# Side-chain swaps in a minibinder against a plant RNA helicase

The starting design is a 76-residue minibinder with three helices, all of which touch its target, an RNA helicase sequence from seed plants that may represent a single domain. Every structure and binding effect described here is a computed prediction, not an experimental finding.

Target sequence: MTHPHMWYPKAREKKRNVYLHVGPTNSGKTYNALKSLEASSSGVYCGPLRLLAREVAQRLNKVDVPCNLITGQERDEIEGAKHSSVTVEMADVTTEYQCGIIDEIQMVGCKSRGFSFTRALLGLCSDELHVCGDPAAVPLIQRILEATGDLVTVQYYERLSPLVPLKSPLGSFTNIKAGDCLVTFSRRGIYSLKKRIEMEGKHLCSVVYGSLPPETRTKQATIFNDDTSDLNVLVASDAIGTRR

Starting binder: SALEEFQRRVIEKMRRVKERIERLIEHEPLTDEELEILFRRAFDLKGAVENFPGPEGRRLAQELLQLQERIYSLIQ

The binder's first helix lies along target residues P165, V183, F185 and Y209. Its second helix reaches from the target's L49–L51 stretch and F224 across to T25 and L163, while its third meets the region around target M107. Each step below compares a variant with the baseline, meaning the best design so far.

Step 1. K13N, applied to the binder's first helix, yields a tighter predicted binder. The lysine rests against target F185 and forms a salt bridge with target D230, whereas the shorter, neutral asparagine only grazes F185 and S229. Elsewhere, binder L24 and R41 gain contacts with target F224, and target E104 trades binder F43 for F39. These shifts may contribute, since the local contacts alone do not explain the gain. K13N joins the baseline.

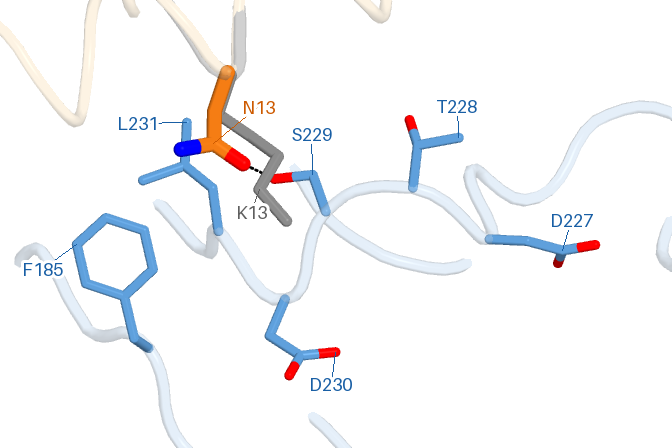
K13N beside target F185, S229 and D230, with the old side chain in gray, the new one in orange and target residues in blue. The close-ups each come from a single predicted structure, whose polar contacts are dashed; a bond that most other predictions lack is treated as absent in the text.

Step 2. E36L, in the second helix, is predicted to make a much worse binder. The glutamate lies against target L49 and R50, pairs with the charge of R50 and hydrogen-bonds to the backbone of R50 and L51. With leucine, the binder cannot be placed reliably on the target. Leucine can make none of those polar bonds, which suggests that they anchor this helix. E36 stays.

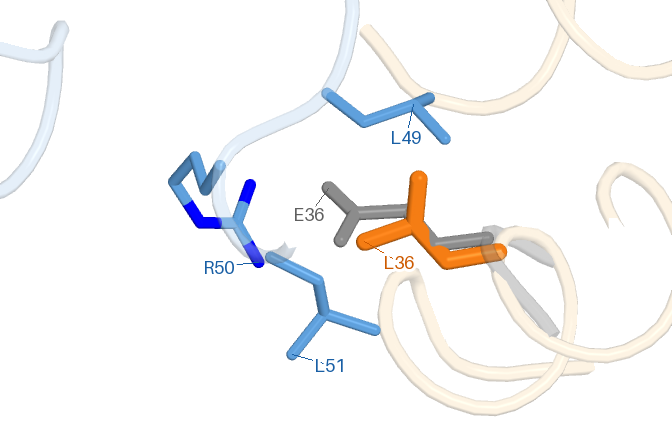
E36L, with the variant overlaid on the earlier design's pose, near target L49, R50 and L51.

Step 3. R40W, one turn along, sharply weakens predicted binding. The arginine runs past target L49 and L52 and ends in a salt bridge with target E55. The tryptophan variant has no dependable bound arrangement. A plausible reading is that a broad, rigid ring cannot fit where a flexible chain did. The swap is dropped.

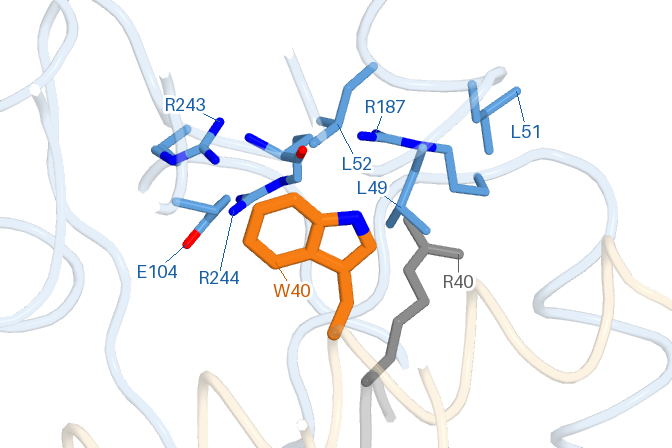
R40W among target L49, L51, L52, E104 and R243.

Step 4. Putting E69M into the third helix yields a tighter binder in the prediction. Glutamate touches only target M107, while methionine also reaches G109 and C110. A flexible, nonpolar side chain probably suits this uncharged patch better than a carboxylate does. Contacts move elsewhere too, with binder V10 shifting from target L231 to V183 and binder N13 settling against target F185. E69M is carried forward.

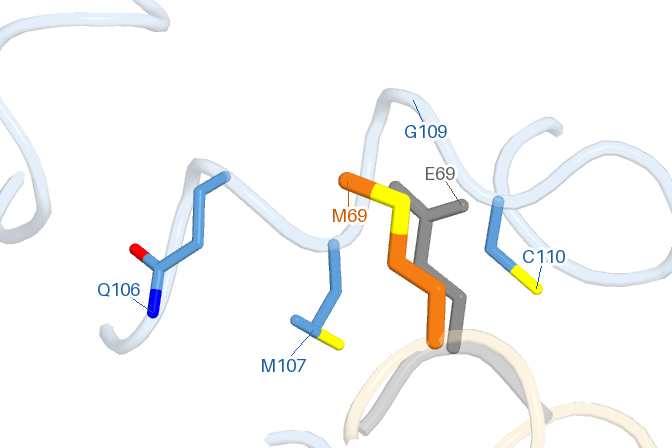
E69M next to target Q106, M107, G109 and C110.

Step 5. L3V, near the binder's N-terminus, is computed to be a neutral change. Leucine only brushes target P165, and the smaller valine makes no lasting contact. There seems to be little to lose at this edge of the interface. The baseline keeps L3.

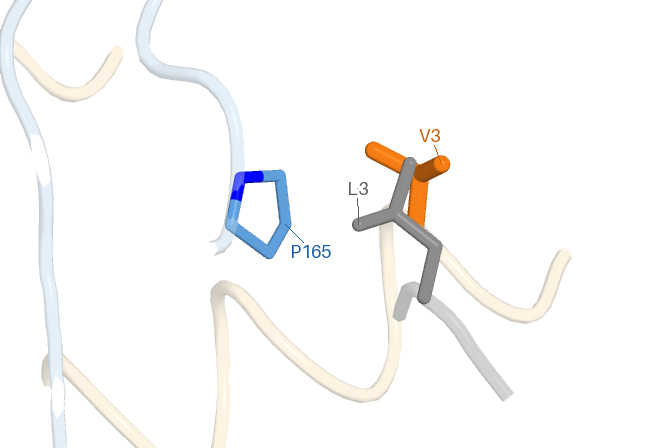
L3V shown with target P165.

Step 6. M14R, in the first helix, greatly weakens modelled binding. Methionine makes a hydrophobic contact with target L231, and the arginine variant finds no convincing position on the target. The likely cost is forcing a charge into a nonpolar spot, where it would give up favorable interactions with water. M14 is retained.

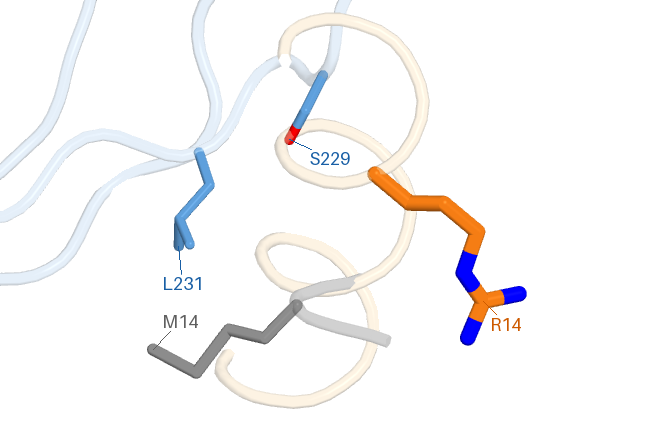
M14R near target S229 and L231, with the variant superimposed on the earlier design's pose.

Step 7. V17I, applied to the same helix, yields predicted binding equivalent to the baseline's. Valine just reaches target Y209 and S229. Isoleucine, one carbon larger, sits against both and adds L231, while binder R41 loses its contact with target L212. Fuller local packing does not always make a better design, and V17 stays.

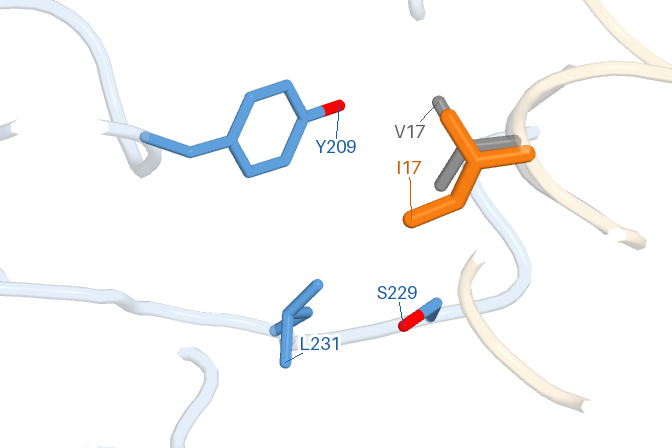
V17I alongside target Y209, S229 and L231.

Step 8. Y72Q, in the third helix, is expected to make a far worse binder. Tyrosine nestles among target P48, M107, C110, R113 and F117, and its backbone hydrogen-bonds to R113. Glutamine instead touches target L49 and bonds to the backbone of P48 and R50, while binder E36 loses part of its hold on L49 and R50. The new hydrogen bonds apparently cannot replace an aromatic ring filling a largely hydrophobic pocket. Y72 is kept.

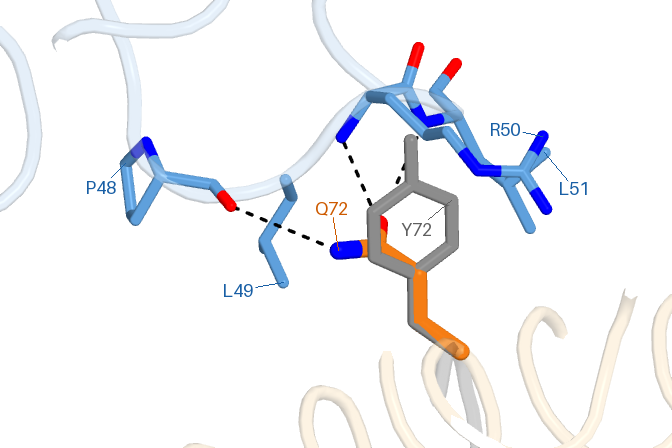
Y72Q by target P48, L49, R50 and L51, with the old binder overlaid on the new pose.

Step 9. F39W, in the second helix, greatly improves predicted binding. Phenylalanine contacts target L49 and M107, and tryptophan keeps both while extending to L52 and E104. Binder E36 also gains a contact with target L51, and binder Q76 a backbone hydrogen bond to target R50. The larger ring probably fills space left open by the smaller one. Compare binder position 40, where tryptophan fares badly: neighbors on a helix point about 100 degrees apart and meet different surroundings. F39W enters the baseline.

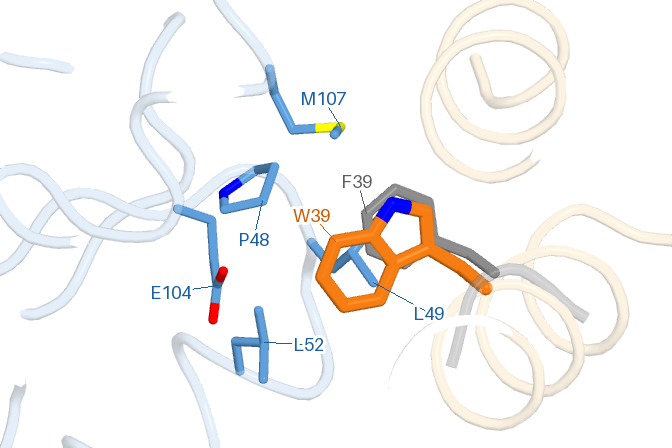
F39W amid target P48, L49, L52, E104 and M107.

Step 10. N13K, which restores the starting lysine, yields a binder predicted to match the baseline. Asparagine now lies against target F185 and S229. Lysine keeps the F185 contact and recovers its salt bridge with target D230. Asparagine's earlier advantage therefore seems to depend on the rest of the binder, which has since changed. N13 remains.

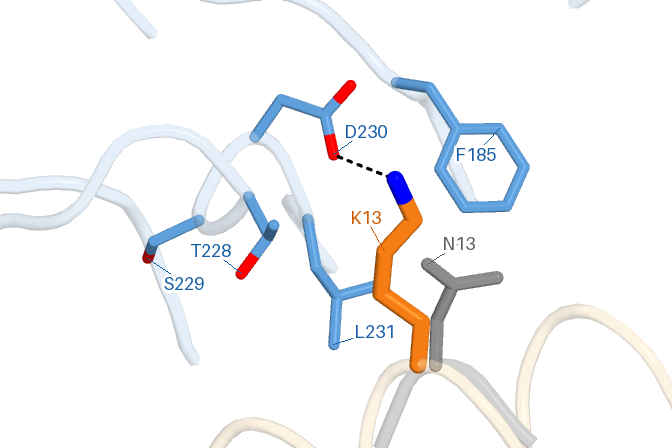
N13K with target F185, S229, D230 and L231.

Step 11. D44S, in the second helix, is predicted to be a neutral swap. Aspartate forms a salt bridge with target R243, whereas serine touches target V208 and hydrogen-bonds to its backbone. Binder V10 and N13 also shift from target F185 to L231. One polar interaction may simply offset the other, and the baseline keeps D44.

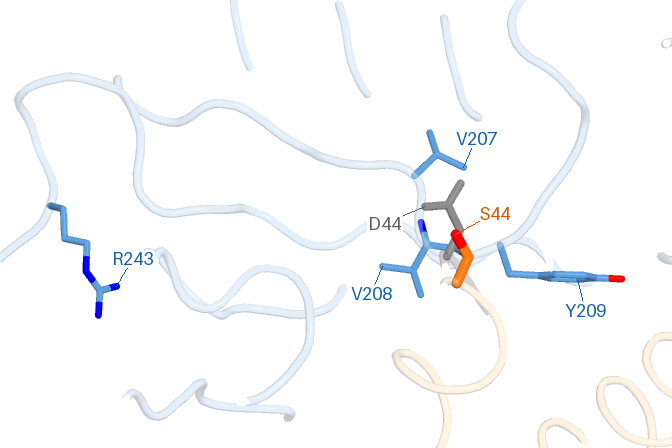
D44S near target V207, V208, Y209 and R243.

Step 12. E56N, in the third helix, has no appreciable effect on computed binding. Neither side chain stays in touch with the target, which probably explains why removing the charge matters so little. The swap is not carried forward.

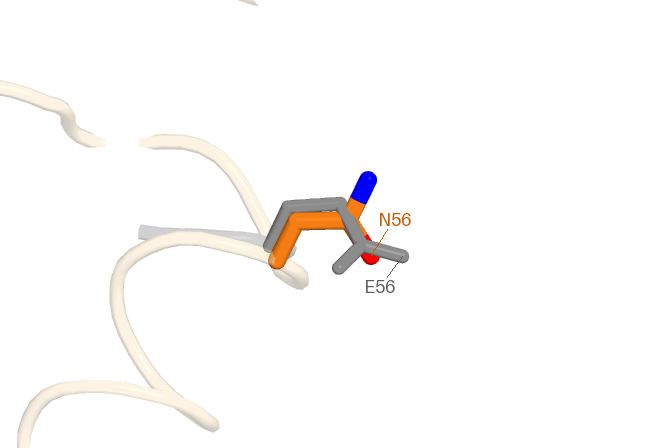
E56N, with no target residue near enough to be drawn.

Step 13. R40I and F43R, applied together to the second helix, yield a tighter predicted binder. Binder R40 touches target L51 and pairs with E55, but also sits near the like charge of target R243. Isoleucine gives up the salt bridge, avoids that repulsion and rests on target L49 and L51. At binder position 43, a ring lying against target T25, E104 and R243 gives way to a salt bridge with E104. The pair plausibly matches a compact hydrophobic group to the leucines and moves the positive charge to a better spot, though neither swap can be credited alone. Both join the baseline.

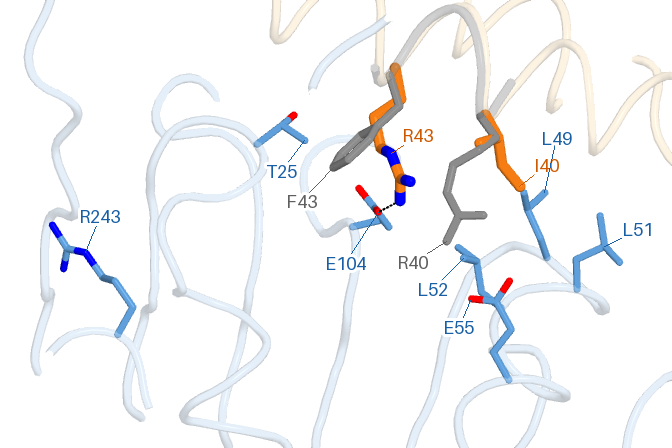
R40I and F43R among target T25, L49, L51, E55, E104 and R243.

Step 14. L24I in the first helix and N51H in the second are, as a pair, expected to be neutral. Leucine skims target I223, while isoleucine leans on neighboring F224. Asparagine and histidine both contact target C181. The interface changes little, although opposing effects could be hidden within the pair. Neither swap is kept.

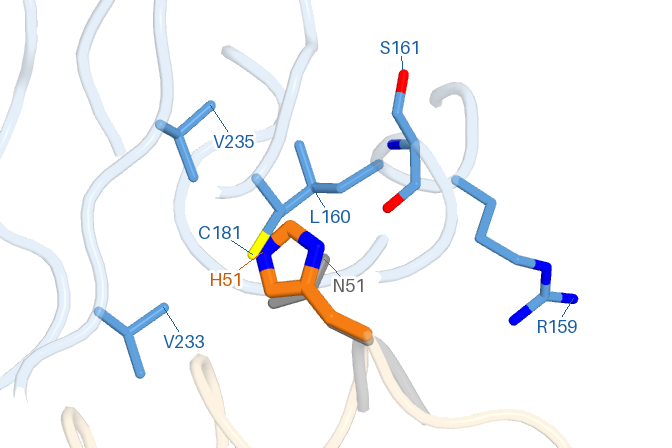
N51H beside target S161, C181, V233 and V235.

Step 15. L38F, in the second helix, leaves predicted binding about the same. Leucine contacts target F224, and phenylalanine covers I223 as well. Binder V17 also gains a contact with F224, but binder E34 loses I223, and binder R41 loses both its hydrogen bond and its packing with target Y209. The gains and losses may cancel, and L38 stays.

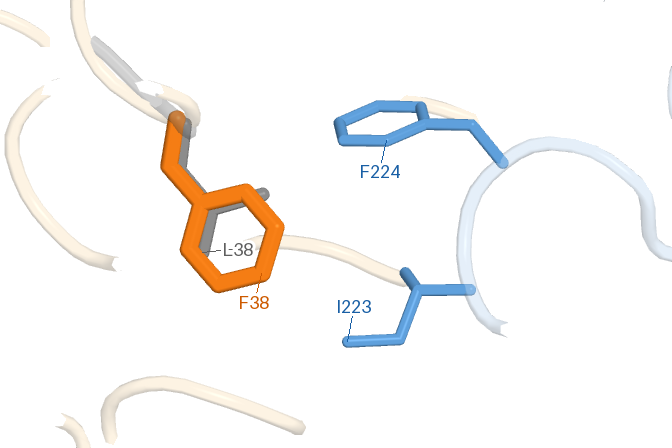
L38F against target I223 and F224.

The best design overall comes from step 13. It carries K13N, F39W, R40I, F43R and E69M, has a confidently modelled interface, and is predicted to bind far better than the start.

Final binder: SALEEFQRRVIENMRRVKERIERLIEHEPLTDEELEILWIRARDLKGAVENFPGPEGRRLAQELLQLQMRIYSLIQ

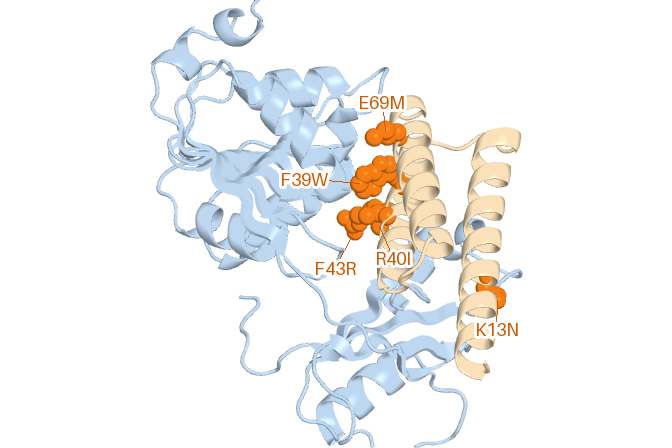
The whole final complex, with the target in pale blue, the binder in pale orange and side chains that differ from the start as orange spheres.

So what does this target want from a binder? The predictions chiefly favor good coverage of the surface around target P48–L52 and M107–F117. On the binder, that means a glutamate at 36 to bond with the target backbone, a tryptophan at 39, a flexible hydrophobic methionine at 69 and a tyrosine ring at 72. They also favor isoleucine at 40 together with arginine at 43, facing the target's leucines and E104 respectively, and keeping the nonpolar methionine at 14 against target L231.

The swaps tried at binder positions 3, 17, 24, 38, 44, 51 and 56 make little predicted difference, and the preference at 13 appears to depend on context. The predictions argue against removing the carboxylate at 36, placing a bulky ring at 40, putting a positive charge at 14, or trading the ring at 72 for a smaller polar side chain.